# Substitutions in a minibinder for a TetR/AcrR family regulator

The target is a TetR/AcrR family transcriptional regulator from Maritalea.

Target sequence: MNIDALDKLDGKQRALFAAFQLFLQHGVDGTSIDEVVKVAAISRGGLYHHFASKDELYDAVLELYFLRGYSEFDLAVFDSLPFEAQKTTLTSAISSMFVDVTHRYGVDKARYFALYFDSLSRSEKFRRAVQKFYANVLAALENSAPSKQDAITFMRLVEGEIYFSTIYERTPDFTSLNPSED

Starting binder: SEEIKKEMEELIDKAEKIVEENPDEFDDDIKDKVKEAKKKVKSSSGGGSSKKKKEILESFVELITKLKNTKNPVTKELLELLAKILYKIVFYKP

Predicted starting complex, target first:
């Protein structure tokens, strides 16, 4: 879904997108329902028809923009791949996700992670979902890797590249993590 | 899931056009592999089995692996399309 399709979104979808953008820019506490209604170009009654509170809207934003990929992740297919294919799958998927997030929504990657980490402390449900996803991915990598340490090292290097690419405002570069430079 | 399949078909069609329009940049092996991947995407049922998803996924991983060492702009555009398809395969259940 991209910004160019905003006029095709229904009121619920516009509210979620507006809330997501405002949370990224101003934080959850710094965003009011009135701001969301204004940015989404919907009525206040229309918003409350879908979301009973700011907390309910926030949970829906987390579900749609952070957790949907995790909950829909096909662990069985991923676990069945050899380790080298798992590594390519993860790094390609991560690269595609960040291209999508930064280009489609115009989102600064640092603000995306600020909201992500704020939400880990703010929502136990969100924290547990994220922890489960990472545990499942790591377990699948451990099943296929030459050693458990190889799986752990790969995951840490991926996260480190995401971290440093965010600090240095650049696209993540995973070429050193995928054995193709021989 | 029907919407996801339609999106994947649109992306693989774009990828095939890139390869067909740039024969000097992509050899026959790459062209054949893109056509094979397209057939696998279009022939899958909406609810596709894990075995079929694995076969499709492996085709895309192989193709990305062959292409990721090149730096030219046309190959980069192709890689971005293939990565989007791979993402949809892995992060969307049937």
């Amino acid at each position: 879904m991209n910004i160019d399709a905003l006029d095709k979104l229904d009121g619920k979808q516009r509210a979620l997108f507006a809330a997501f953008q405002l949370f990224l820019q101003h934080g959850v506490d710094g965003t009011s329902i009135d701001e969301v209604v204004k940015v989404a170009a919907i009525s206040r009654g229309g918003l409350y028809h879908h979301f009973a509170s700011k907390d309910e809207l926030y949970d829906a934003v987390l579900e749609l923009y952070f957790l949907r990929g995790y909950s829909e992740f096909d662990l069985a297919v991923f676990d069945s791949l050899p380790f080298e294919a798992q590594k390519t799958t993860l790094t390609s998927a991560i690269s595609s996700m960040f291209v999508d997030v930064t280009h489609r929504y115009g989102v600064d990657k640092a603000r995306y992670f600020a909201l992500y980490f704020d939400s880990l402390s703010r929502s136990e449900k969100f924290r547990r979902a994220v922890q489960k996803f990472y545990a499942n991915v790591l377990a699948a990598l451990e099943n296929s890797a030459p050693s458990k340490q190889d799986a752990i090292t790969f995951m840490r290097l991926v996260e480190g590249e995401i971290y440093f690419s965010t600090i240095y405002e650049r696209t993540p570069d995973f070429t050193s993590l995928n054995p193709s430079e021989d | 899931s029907e919407e996801i399949k339609k999106e994947m078909e649109e992306l693989i069609d774009k990828a095939e056009k890139i390869v067909e329009e740039n024969p000097d940049e992509f050899d026959d092996d790459i062209k054949d592999k893109v056509k094979e991947a397209k057939k696998k995407v279009k022939s899958s049922s909406g609810g596709g089995s894990s075995k079929k998803k694995k076969e499709i996924l492996e085709s895309f991983v192989e193709l990305i692996t062959k292409l990721k060492n090149t730096k030219n702009p046309v190959t980069k555009e192709l890689l971005e399309l293939l990565a989007k398809i791979l993402y949809k395969i892995v992060f969307y259940k049937p």

All structures and binding effects here are computational predictions, not experimental measurements.

## V90→D

Following V90→D, the predicted complex is far less stable than the baseline, the best design so far. In the binder's fourth helix, V90 rests against target F73 and T89 and forms a backbone hydrogen bond with target D74. The mutant cannot be placed reliably, probably because aspartate brings charge into a hydrophobic site beside an acidic residue.

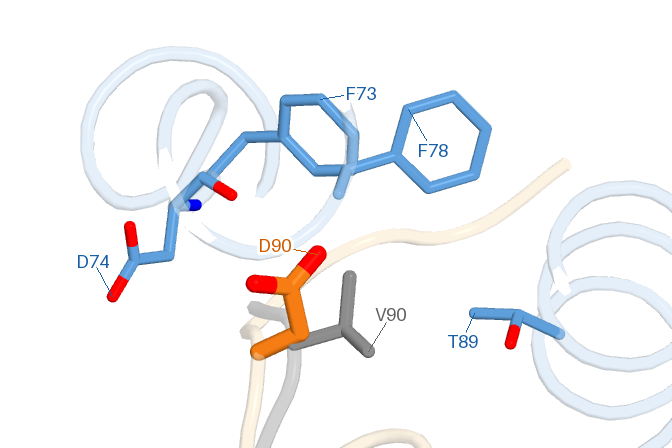
V90→D overlaid on the baseline pose near target F73, D74 and T89, with the old side chain gray, the new orange and target residues blue. Only one of the repeated predictions is pictured each time, with dashes for its possible hydrogen bonds; the text counts only contacts that most of the models share.

## L57→K, K68→R and Y92→L

With L57→K, K68→R and Y92→L, predicted binding suffers. In the third helix, L57 meets target L81 and K68 meets target N178, while loop residue Y92 only grazes the target. The mutant's placement is uncertain. Charging a leucine–leucine contact is a plausible cause, but the substitutions cannot be separated.

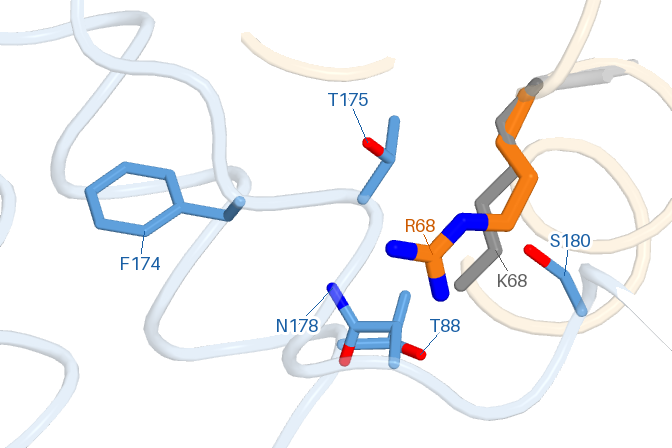
K68→R overlaid on the baseline pose near target T175, N178 and S180.

## K93→E

Introducing K93→E decreases predicted affinity. Binder K93, in the terminal loop, lies against target E72. No dependable pose emerges for glutamate, which may be repelled by that acidic neighbor.

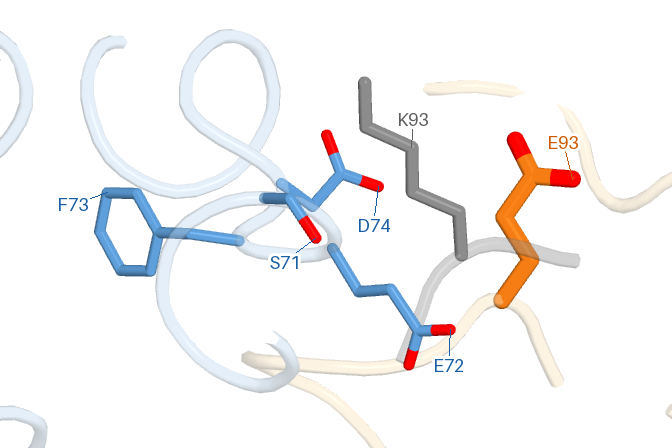
K93→E overlaid on the baseline pose near target E72 and D74.

## L57→Y

The L57→Y mutant is predicted to engage the target far less strongly than the baseline. Its binding geometry is unresolved, but tyrosine may be too bulky or polar for the place leucine occupies beside target L81.

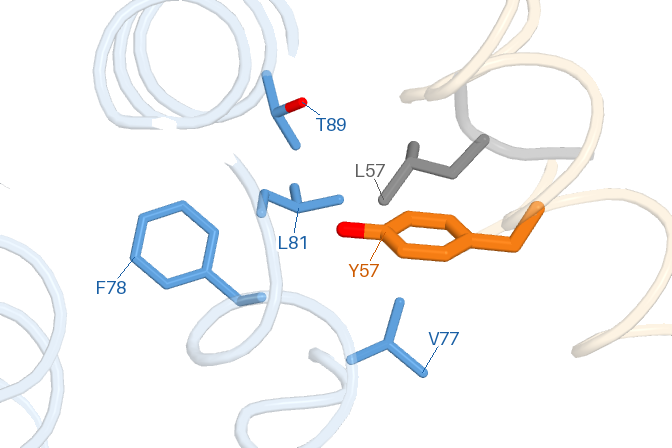
L57→Y with target V77, F78, L81 and T89.

## F91→Y

Following F91→Y, predicted binding is reduced. Binder F91, in the fourth helix, nestles among target G69, F73, A93 and F133. The mutant has no reliable pose. Tyrosine adds only a hydroxyl, which presumably lacks room or a partner in this nonpolar patch.

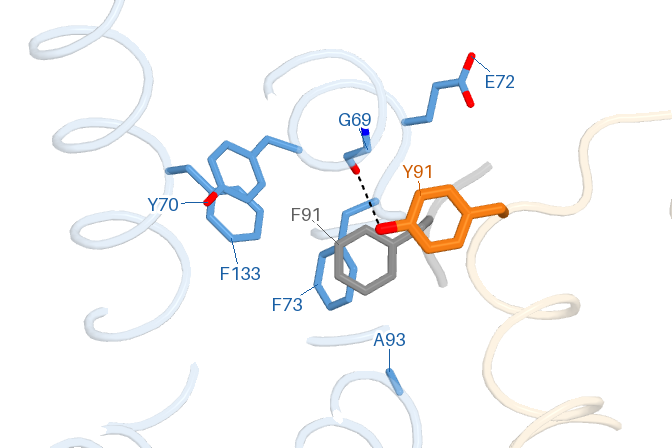
F91→Y with target G69, F73, A93 and F133.

## F91→L

After F91→L, the modelled complex is about as stable as before. Leucine keeps target G69 and reaches E72, but gives up F73, A93 and F133. Binder L57, V90 and K93 also lose contacts, and binder K88 approaches the like-charged target R104. These changes do not explain the even result, though it suggests a nonpolar side chain here need not be aromatic. The baseline keeps F91.

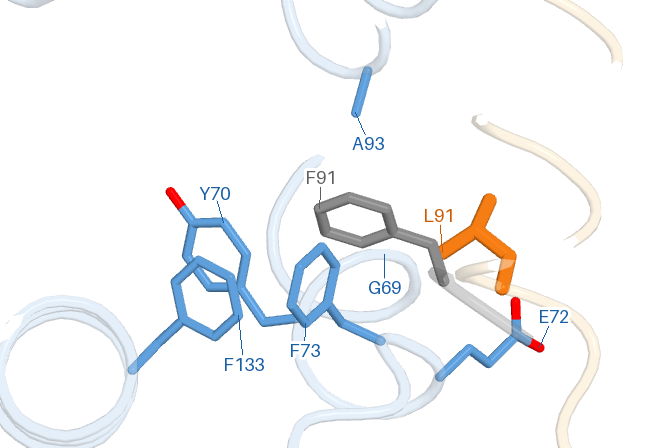
F91→L with target G69, E72, F73 and A93.

## K84→E, I89→T and Y92→G

With K84→E, I89→T and Y92→G, predicted binding is essentially unaffected. In the fourth helix, K84 only brushes target S96, and its replacement sits near the like-charged target D100. Neither residue at binder position 89 makes steady contact, and G92, like Y92, skims target E72. These side chains seem peripheral, and none of the substitutions is kept.

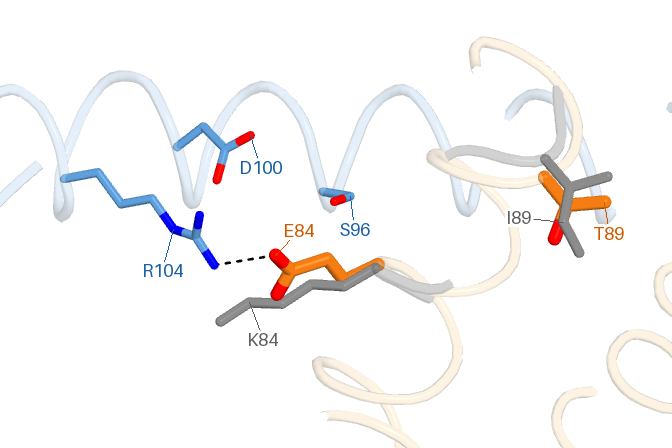
K84→E and I89→T with target S96, D100 and R104.

## A83→L

Introducing A83→L lowers computed affinity. Binder A83, in the fourth helix, touches target S92, and the mutant cannot be positioned with confidence. A branched, hydrophobic side chain may be a poor match for this serine-rich surface.

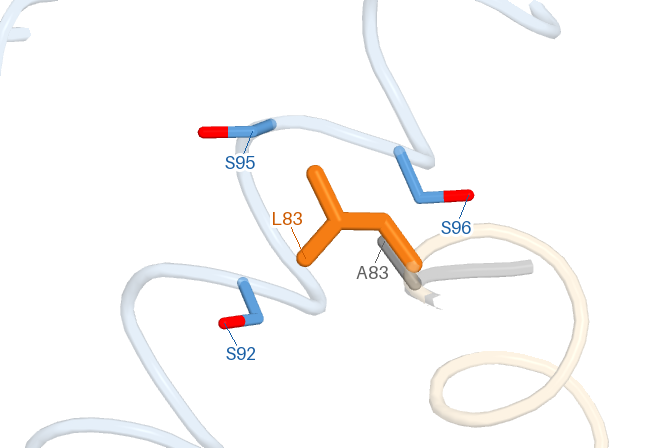
A83→L with target S92, S95 and S96.

## K68→E

The K68→E mutant is expected to bind about as strongly as the baseline. Lysine's contact with target N178 gives way to a glancing one with T175, and binder N69 stops resting against target S180. Positive charge appears dispensable here, but the substitution is not adopted.

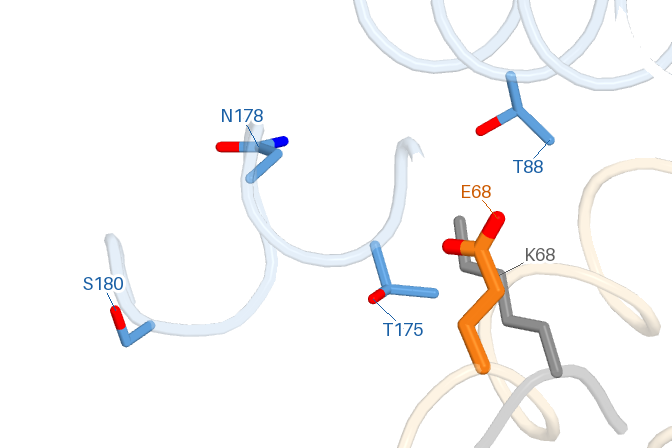
K68→E with target T175, N178 and S180.

## K54→L

Following K54→L, computed binding is weaker. Binder K54, in the third helix, leans on target S80 and hydrogen-bonds to its backbone. The mutant's pose is uncertain, but a leucine side chain cannot donate that bond, which may explain the loss.

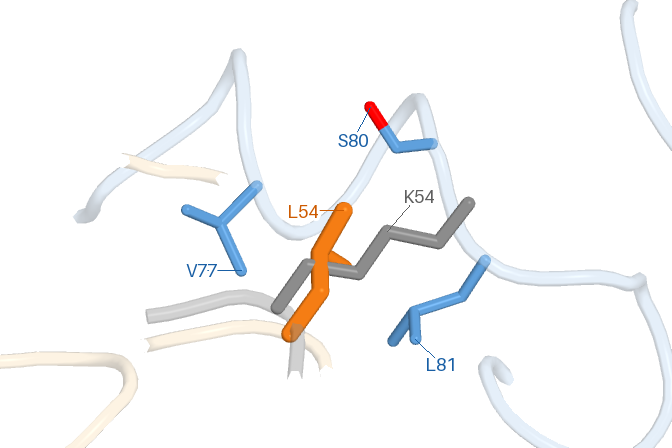
K54→L with target V77, S80 and L81.

## Y87→F, F91→H and K93→L

With Y87→F, F91→H and K93→L, the predicted complex is much less stable. Binder Y87, in the fourth helix, ordinarily contacts target A93, while F91 fills the patch by target F73 and K93 adjoins target E72. No trustworthy pose remains. A polar histidine in the nonpolar patch is one suspect, though any of the three could contribute.

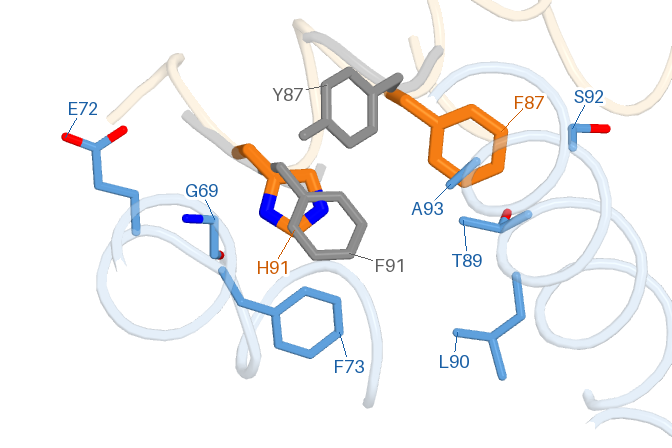
Y87→F and F91→H overlaid on the baseline pose near target G69, F73 and A93.

## L57→V

For L57→V, predicted binding is about unchanged. Valine meets target V77 instead of L81, and the pose shifts. Binder V61 trades target A85 and T88 for P82, binder Y87 gains target T89 and S92, and binder K54 loses its packing against target S80. Gains and losses may cancel, and L57 stays.

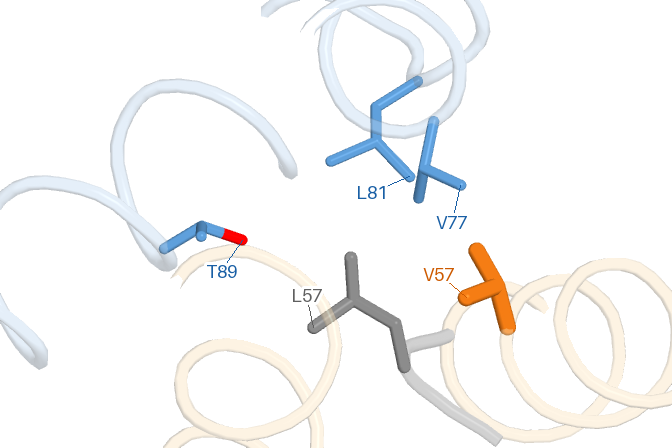
L57→V with target V77, L81 and T89.

## V90→I

Introducing V90→I increases predicted affinity. Isoleucine preserves the contacts with target F73 and T89 and the backbone bond to D74, and now also presses against target D74 and F78. Its extra carbon probably fills spare room in the hydrophobic site. This mutant becomes the baseline.

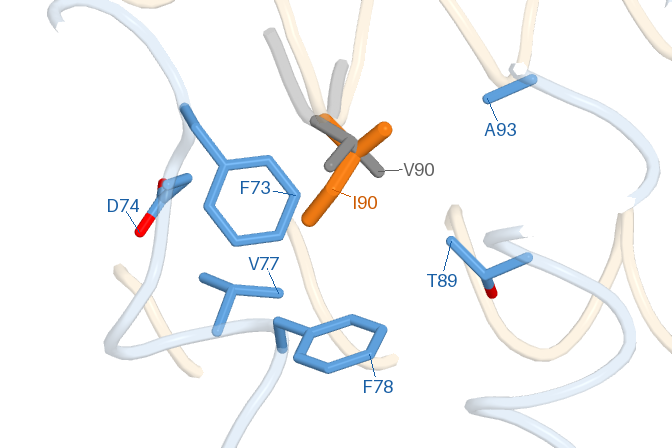
V90→I with target F73, D74, F78 and T89.

## E58→L

The E58→L mutant is predicted to engage the target far more strongly than the baseline. Both side chains lie against target L81 from the third helix, and binder I90 now also reaches target V77. The likely benefit is chemical: leucine covers a hydrophobic residue without the cost of taking a carboxylate out of water. L58 joins I90 in the baseline.

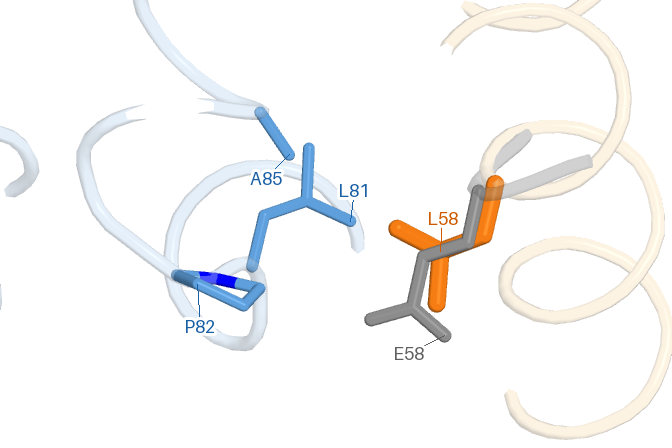
E58→L with target L81, P82 and A85.

## K68→W

Following K68→W, modelled binding is reduced. In the current baseline, K68 hydrogen-bonds to the backbone of target N178. Tryptophan bonds to the backbone of T175 instead and lies against target F174, T175 and N178, while binder Y87 gains target S96 and M97. The contacts do not explain the decline, a reminder that a larger interface need not be better.

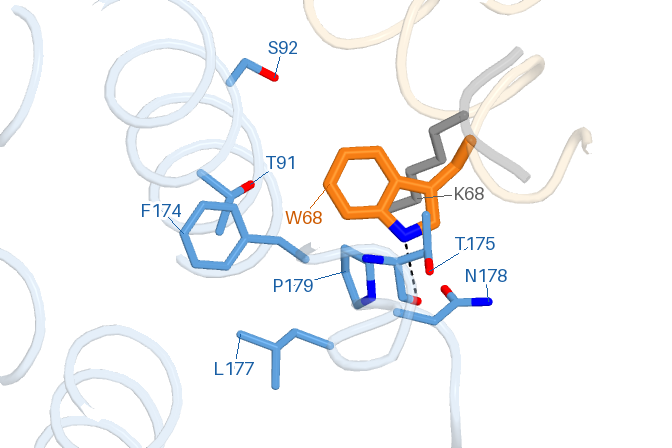
K68→W with target F174, T175 and N178.

## S50→T

After S50→T, the computed complex is about equally stable. Serine, in the third helix, hardly reaches target V77, whereas threonine contacts both A76 and V77. Binder L57 gains target T89, but binder K53 loses packing against target D74, perhaps offsetting the gains. The baseline is unchanged.

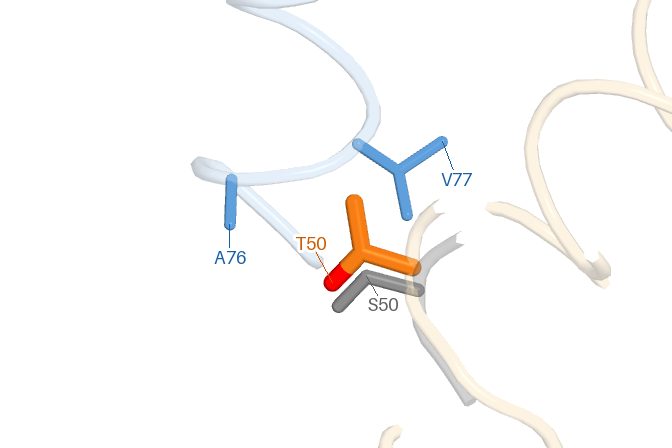
S50→T with target A76 and V77.

## K53→L, I90→Y and F91→T

With K53→L, I90→Y and F91→T, predicted binding suffers badly, and no convincing pose is found. Leucine cannot make the salt bridge from third-helix K53 to target D74. Tyrosine may overfill the site by target F73 and F78, while threonine may leave the patch by target G69 and A93 underfilled. Their separate effects are unknown.

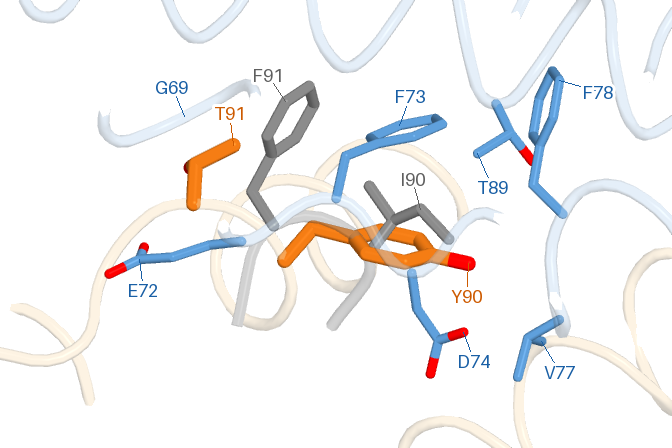
I90→Y and F91→T with target G69, F73, D74 and F78.

## S50→T, K68→Q and A83→K

Introducing S50→T, K68→Q and A83→K raises predicted affinity, and all three are kept. T50 settles against target V77. Q68 gives up lysine's backbone bond and only skims target T175, N178 and S180. K83 retains alanine's contact with target S92, so size alone is unlikely to explain the A83→L result. Binder K53 again loses packing against target D74 but keeps its salt bridge. S50→T alone made little difference, yet neither partner was tested singly, and the contacts leave the gain unexplained.

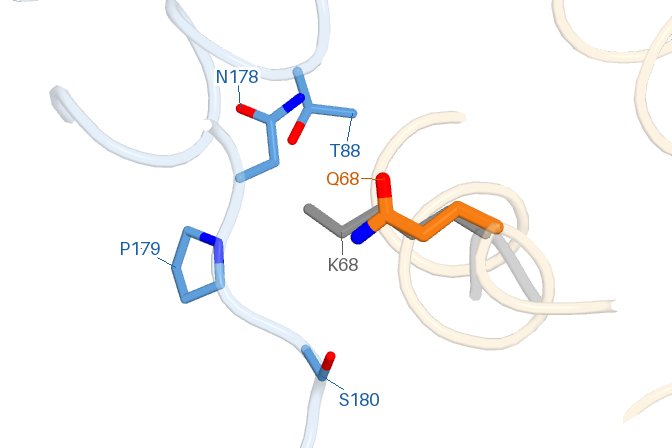
K68→Q with target N178, P179 and S180.

## The final design

The best design carries S50→T, E58→L, K68→Q, A83→K and V90→I. It is predicted to bind far better than the starting binder, with a confidently modelled interface.

Final binder: SEEIKKEMEELIDKAEKIVEENPDEFDDDIKDKVKEAKKKVKSSSGGGSTKKKKEILLSFVELITKLQNTKNPVTKELLELLKKILYKIIFYKP

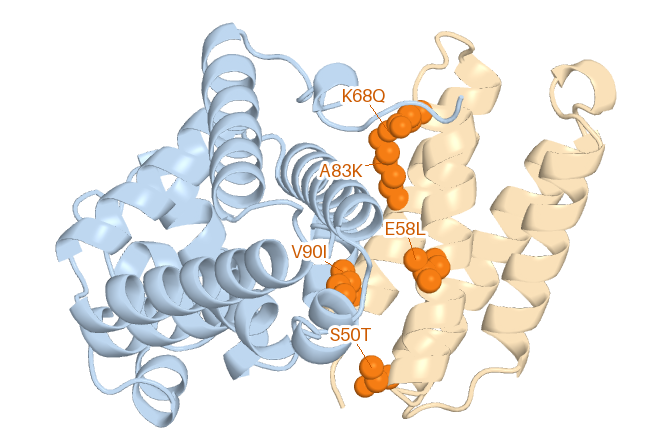
The final complex, with the target pale blue, the binder pale orange and side chains that differ from the start as orange spheres.

## What this target wants

The predictions favor a hydrophobic center formed by the binder's third and fourth helices. Isoleucine suits binder position 90, against target F73, V77, F78 and T89, and leucine suits 58, against target L81. Position 57 accepts leucine or valine, and 91 phenylalanine or leucine. Binder V61, I64, L86 and Y87 extend the interface over target A85, T88, T89, S92 and A93, though none was varied alone.

Around this center, the models favor keeping binder K54 by the target S80 backbone and K93 by target E72. The salt bridge from binder K53 to target D74 also persists, although its value was never isolated. Binder position 68 tolerates lysine or glutamate, and glutamine there accompanies T50 and K83 in the best design.

The predictions argue against aspartate at binder position 90, glutamate at 93, tyrosine at 57 or 91, leucine at 54 or 83, and tryptophan at 68. Added hydrophobicity appears to pay where it fits a nonpolar target surface, and not at the polar rim.